# A nanobody against Dinoroseobacter polyphosphate kinase

A phenylalanine projects from a helix of Dinoroseobacter polyphosphate kinase, amid greasy side chains bordered by glutamates and aromatic residues. The starting nanobody meets this surface mainly through its CDR3 loop. All structures and binding outcomes here come from computational prediction, not from measurement.

Target sequence, possibly a single domain: MKALRAFCAVSWLAPAWVAAASLPAFAHPHIFIDAGATLVFDEEGRLGAVRIVWAYDSLFSLVVVEERGLDPDFDGVLEPGEAEQLSGFDMNWIEGFAGDSYLLAGGAEVPLTRPLEYDAAYEEGRVVSTHLRALETRVAVGAEPVILQIYDPTYYTSYEIDLPVRLENAPEGCVAEVYVPDPEAASEQLVAALQEFAGSDDPLFEDDFPAVGDLFAHEVRVTCGP

Starting nanobody: EVQLVESGGGLVQPGGSLRLSCTASGMILSDYPSGWYRQAPGNQRELAATINTGGIANYADSVKGRFTISRDKNTVYLQMNSLKPEDTAVYYCHLLLRGPGGQEFYYWGQGTQVTVSS

Modelled complex:
């Protein structure tokens, strides 16, 4: 007469999920960017620069356009020449910002310059910016991948590499491939990291957020064959 | 379309109360820092109250103890008590977004008039 034991065991699994769901400061990411890249080789066949494309989400794009007074009719269409006023809007980087682009060769980070040749456009309701970053030391690419990572360490911005990736002036036999982490596994690791994170008294909350953005890093992996 | 629409402004006597609301459409307002600025005639727009994504509020000294900011998913509120003639202004709701390089961008509503006079 003890068939009632099963219902008692099921009722006590709920507390764990409630604790995870109650984290009040979980509001990341705030910005969504579709990214593209061109890896630029020099005449000696070495990787010398990367050109980055950032296509901002529609909300961020709206905010930028409205703040600059570029859509006074509120019709989502810029007049000819108004898009030129966007150039450089996102290029005045604060001290310590690495540009959310990281280049790895042989497991070591290759320093990139501050942004060069930057511009911006407005396409189908979205602000699209571009900038060039030179490698401070040019890199020969062989069978071992050279890796361009695009991510925000604080996960304030979510990047996806889903715009074109190109090689410019590359030697024959070079290939670029996009790597995308498992989004379910990355999200589970984020939740786990937040469970150990105490809230912050920072008014913006952003300074104390865990540095977990690498879990979501999309990569361009470049190899050049024999 | 994303819009911020303020309501709850009006004419009130000194010592009275008003409750402003700012409703966002096309987005989840509580995902962003938000708040209220105000602009009296002939003056610069100034901070009144803000609330961050963690629910932490900040107030200008001139309104502390009289104003309370709060929010739900799609609406941010400003409860204004013990109103003074100096509180007469257009009140603007806003969102704060930060770009990848640390640049801050404000998105504003159209404003609602608050007039405190006898």

The phenylalanine is the target's Phe60. Numbering is sequential along each chain and follows no antibody scheme. Each design modifies the running best, initially the starting nanobody, and is compared with it.

## The CDR3 loop

The binder is changed by p.Arg98Pro. This CDR3 arginine rests against the target's Tyr156 and hydrogen-bonds to it through the backbone. What follows for binding is a predicted impairment, and the substitution is dropped. No reliable pose emerges. Proline lacks an amide hydrogen and restricts the backbone, which may distort the loop.

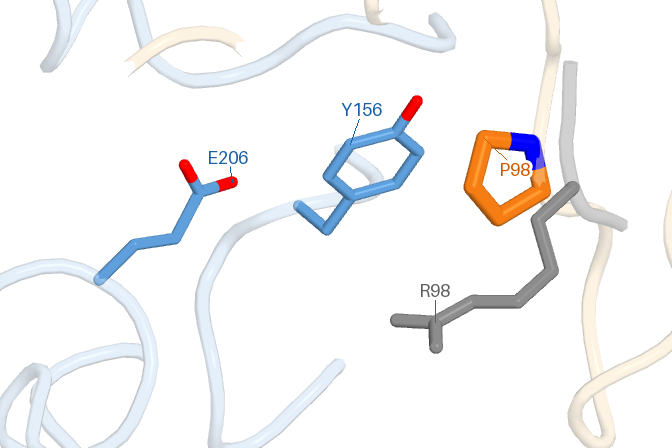
Close-up of p.Arg98Pro with target Tyr156 and Glu206, showing the old side chain in gray, the new one in orange and target residues in blue. Dashes in these pictures mark polar contacts in a single prediction; the text counts only contacts that most of the models share.

Next, p.Pro100Tyr/p.Tyr106Lys alters two CDR3 residues. Pro100 lies against the target's Trp54 and Tyr56, while Tyr106 only grazes its Val63 and Glu67. Predicted affinity after the pair: greatly reduced. The binder cannot be placed with confidence, and neither change is kept. Tyrosine may crowd the proline's aromatic niche, but the lysine could equally be responsible.

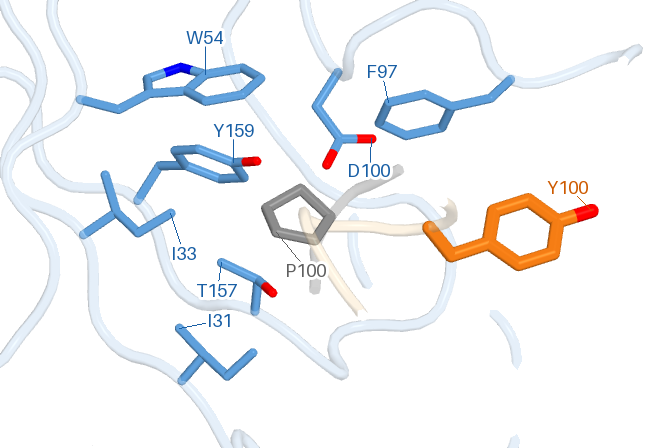
Close-up of p.Pro100Tyr with target residues including Ile31, Trp54, Phe97 and Tyr159.

With p.Tyr106His, the tyrosine skimming target Val63 and Glu67 is replaced alone. Predicted binding deteriorates sharply versus the running best, so tyrosine stays. The pose is uncertain. Such faint contacts do not explain the loss; perhaps the loop needs a larger, less polar ring to hold its shape.

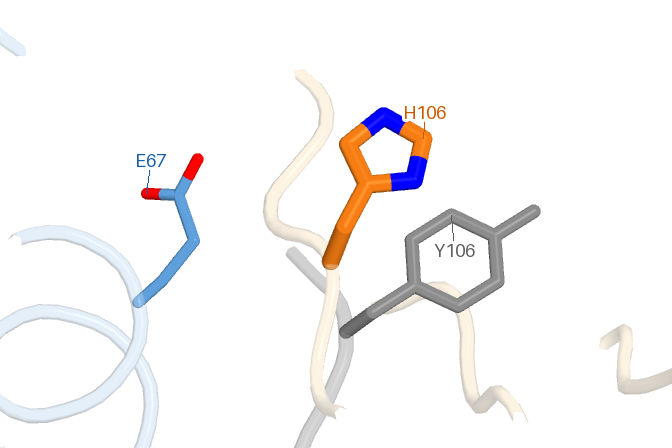
Close-up of p.Tyr106His with target Glu67.

## The helix face and the CDR2 flank

The substitution p.Tyr107Phe removes the hydroxyl from a CDR3 ring lying on Leu62, Val63 and Glu66 of the target helix. No net effect on binding is predicted, and the change is not adopted. Phenylalanine retains Val63 and Glu66 but loses Leu62. The hydroxyl appears dispensable.

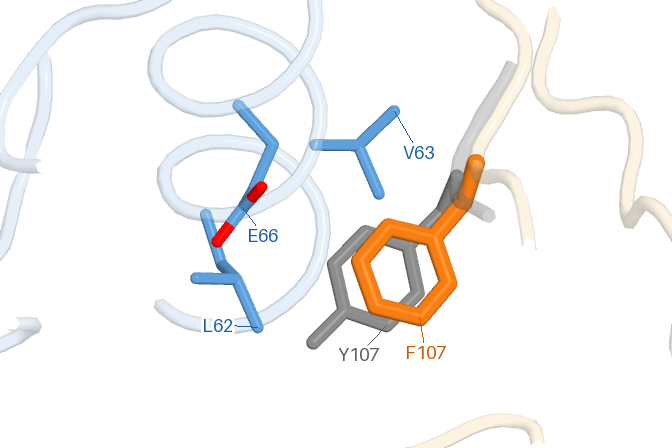
Close-up of p.Tyr107Phe with target Leu62, Val63 and Glu66.

In CDR2, p.Ile56Leu reshapes a side chain with no lasting target contact. Expected affinity afterwards: essentially unchanged, so isoleucine remains. Leucine reaches the target's Phe205, but this peripheral contact seems to add little.

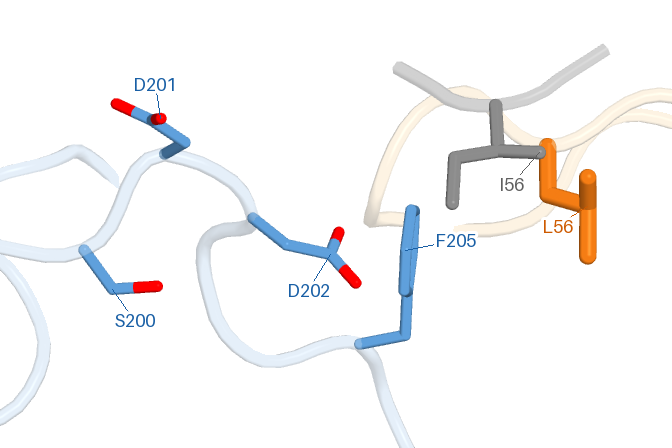
Close-up of p.Ile56Leu with target Ser200, Asp201, Asp202 and Phe205.

The pair p.Asn52Asp/p.Arg98His replaces a CDR2 asparagine that brushes target Phe205 and the arginine bonded to target Tyr156. Modelled binding holds steady versus the running best, which stays in place. Asp52 makes no persistent contact, and His98 leans on Tyr156 without the backbone hydrogen bond. Elsewhere, binder Tyr106 gains a backbone hydrogen bond to target Glu67, and binder Tyr32 leaves target Leu59. Neither arginine nor its hydrogen bond looks indispensable, although the changes could offset each other.

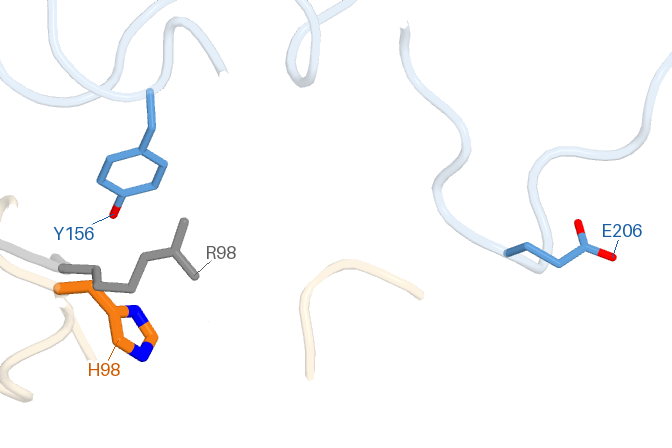
Close-up of p.Arg98His with target Tyr156 and Glu206.

The binder is next changed by p.Tyr107Asp, at the ring covering target Leu62, Val63 and Glu66. A large impairment is predicted, and the design is set aside. No trustworthy pose is found. Unlike phenylalanine, aspartate probably leaves the nonpolar patch uncovered while bringing negative charge near Glu66.

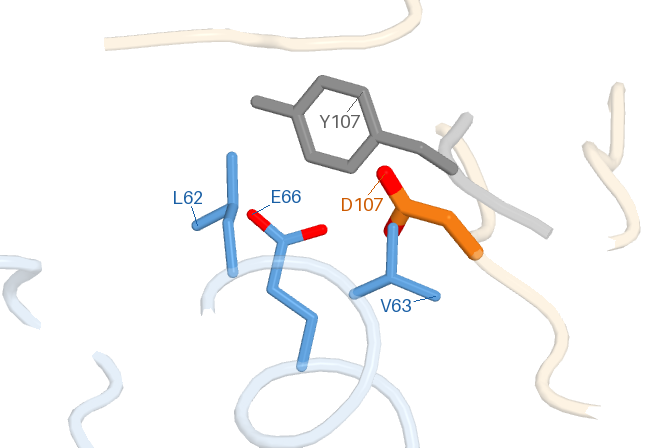
Close-up of p.Tyr107Asp with target Leu62, Val63 and Glu66.

## Around the target's Phe60

In CDR3, p.Gly99Ile adds a branched side chain where glycine scarcely meets target Ile31 and Phe60. Computed affinity after the substitution: much reduced, and glycine is retained. The complex has no well-defined arrangement. Isoleucine may be too bulky for the space or may strain the loop backbone.

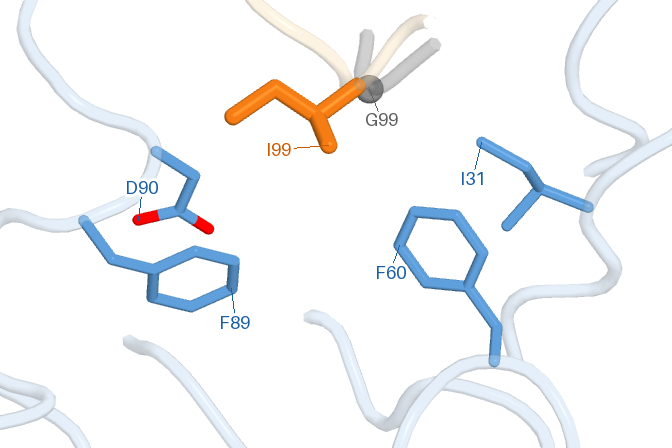
Close-up of p.Gly99Ile with target Ile31, Phe60, Phe89 and Asp90.

The substitution p.Leu97Phe enlarges the CDR3 residue seated on target Leu59, Phe60 and Val63. Predicted binding improves, and this design becomes the running best. Phenylalanine touches the same residues, so its broader, flat surface presumably covers them better. Binder Asp31 also gains target Ala27, while binder Tyr32 and Phe105 lose target Leu59 and Glu67, respectively.

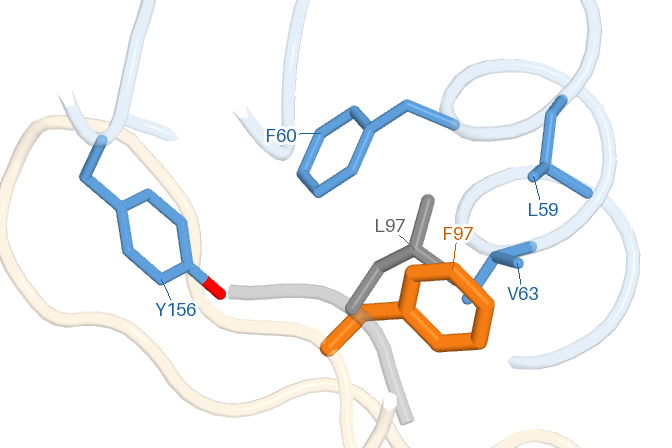
Close-up of p.Leu97Phe with target Leu59, Phe60, Val63 and Tyr156.

The binder is then changed by p.Gly99Ser, again at the glycine just within reach of target Ile31 and Phe60. What follows is a predicted enhancement, and serine is carried forward. It touches those residues and target Asp90 only lightly. Binder Pro100 now meets the target's Phe97, binder Phe105 regains Glu67, and binder Asp31 loses Ala27. A small side chain may steady the loop without the crowding suspected for isoleucine.

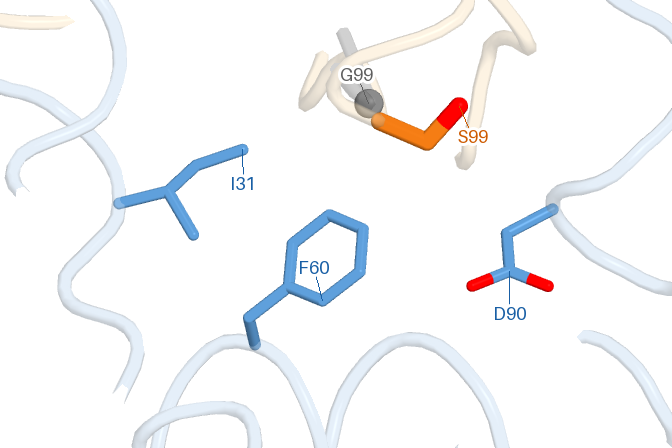
Close-up of p.Gly99Ser with target Ile31, Phe60 and Asp90.

## The CDR3 base and the surrounding loops

The pair p.Tyr106Phe/p.Tyr107Phe removes neighbouring hydroxyls. Tyr106 skims target Val63 and Glu67, and Tyr107 covers target Leu62, Val63 and Glu66. Predicted affinity after the pair: improved, and both join the running best. Phe106 only brushes Glu67, while Phe107 holds Leu62 and Val63 but leaves Glu66. Less polar rings may suit this helix face. The earlier neutral result for p.Tyr107Phe came in a different background, so the credit cannot be assigned.

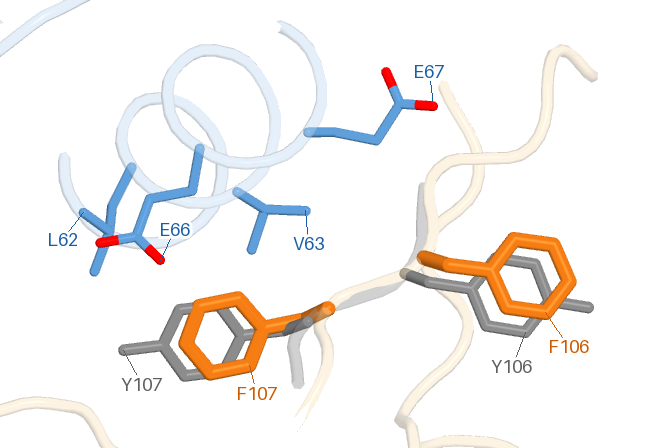
Close-up of p.Tyr106Phe/p.Tyr107Phe with target Leu62, Val63, Glu66 and Glu67.

In CDR1, p.Ile28Asp/p.Ser34Thr replaces two residues without steady target contacts. Modelled binding deteriorates versus the running best, and the pair is discarded. Neither new residue engages the target, so contacts offer no explanation.

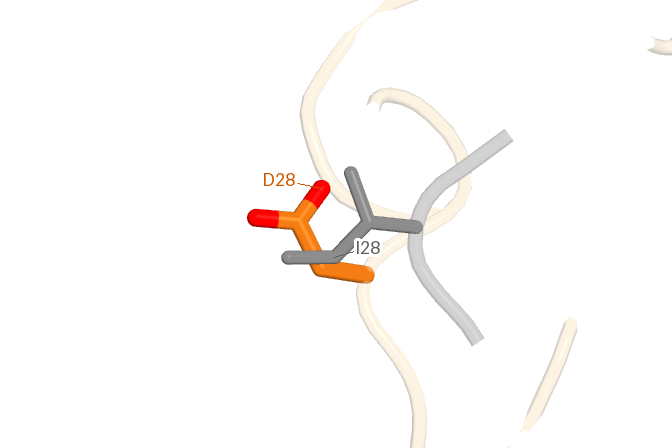
Close-up of p.Ile28Asp, with no target residue near enough to be drawn.

The binder is changed by p.Ile56Leu/p.Gly101Phe. Ile56 has no stable partner, whereas Gly101 in CDR3 forms a backbone-to-backbone hydrogen bond with target Ile94. What follows is a severe predicted impairment, and both are left behind. No dependable pose results. Since p.Ile56Leu alone was neutral in an earlier background, the likelier cause is phenylalanine obstructing glycine's close approach.

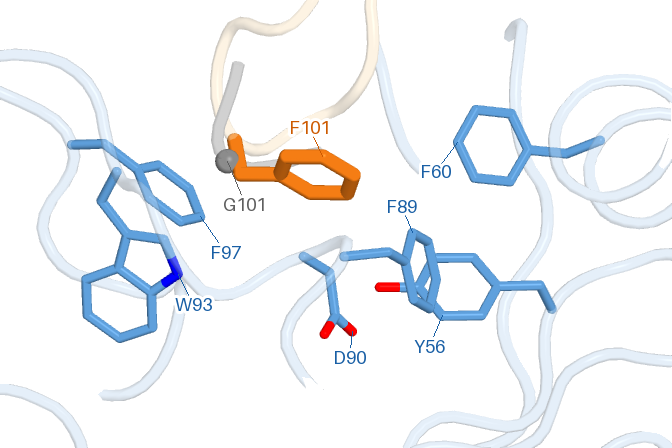
Close-up of p.Gly101Phe with target residues including Tyr56, Phe60, Phe89 and Trp93.

The pair p.Ile28Asp/p.Pro33His alters two CDR1 residues that keep no regular contact with the target. Expected affinity afterwards: improved, giving a new running best. Neither new side chain holds a contact, but the pose shifts. Binder Asp31 gains a hydrogen bond to target His28. Binder Glu1 replaces Val2 against target Leu62, bringing like charge close to target Glu66. CDR1 may be reshaped, though neither substitution is tested alone.

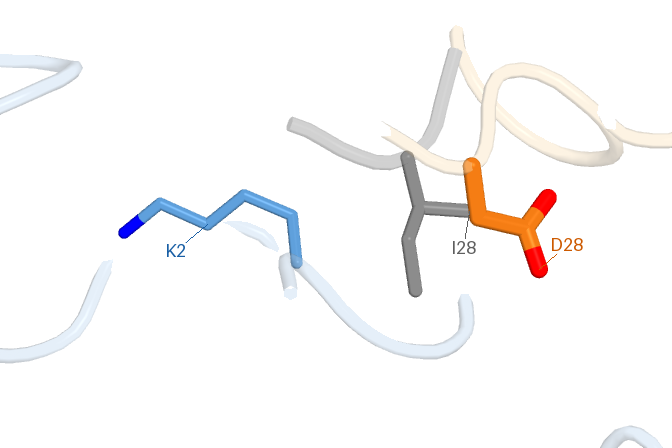
Close-up of p.Ile28Asp with target Lys2, the old binder laid onto the new pose.

## What the site asks of a binder

The best design carries p.Ile28Asp/p.Pro33His/p.Leu97Phe/p.Gly99Ser/p.Tyr106Phe/p.Tyr107Phe. Its interface is modelled with confidence, and its predicted binding far exceeds that of the starting nanobody.

Best sequence: EVQLVESGGGLVQPGGSLRLSCTASGMDLSDYHSGWYRQAPGNQRELAATINTGGIANYADSVKGRFTISRDKNTVYLQMNSLKPEDTAVYYCHLLFRSPGGQEFFFWGQGTQVTVSS

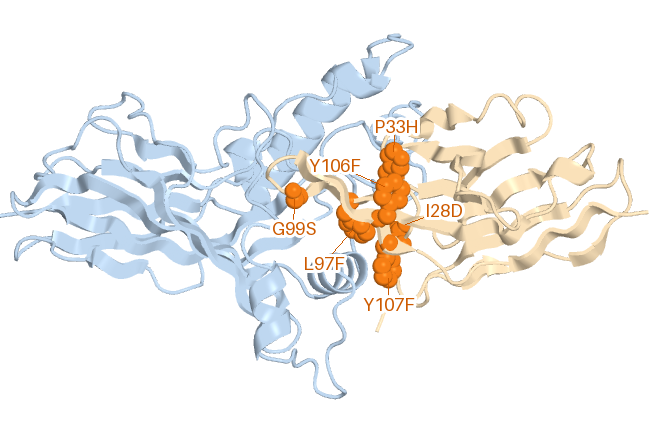
The whole final complex, with the target pale blue, the binder pale orange and side chains differing from the start as orange spheres.

The predictions favor aromatic cover for the target helix: binder Phe97 on Leu59, Phe60 and Val63, Phe107 on Leu62 and Val63, and the unvaried Phe105 on Phe60, Val64, Glu67 and Phe89. Phenylalanine also suits binder position 106.

They favor a compact CDR3 tip, with a small serine at 99, Pro100 against target Trp54, Tyr56 and Phe97, and Gly101 bonded to target Ile94. Binder position 98 needs to reach target Tyr156, as arginine and histidine both do. At the rim, binder Asp31 hydrogen-bonds to target His28 and His30, and binder Asn52 to target Glu206.

The predictions argue against proline at binder position 98, isoleucine at 99, histidine at 106 and aspartate at 107. Large rings at 100 or 101 and lysine at 106 are also suspect, though each appears only in a pair.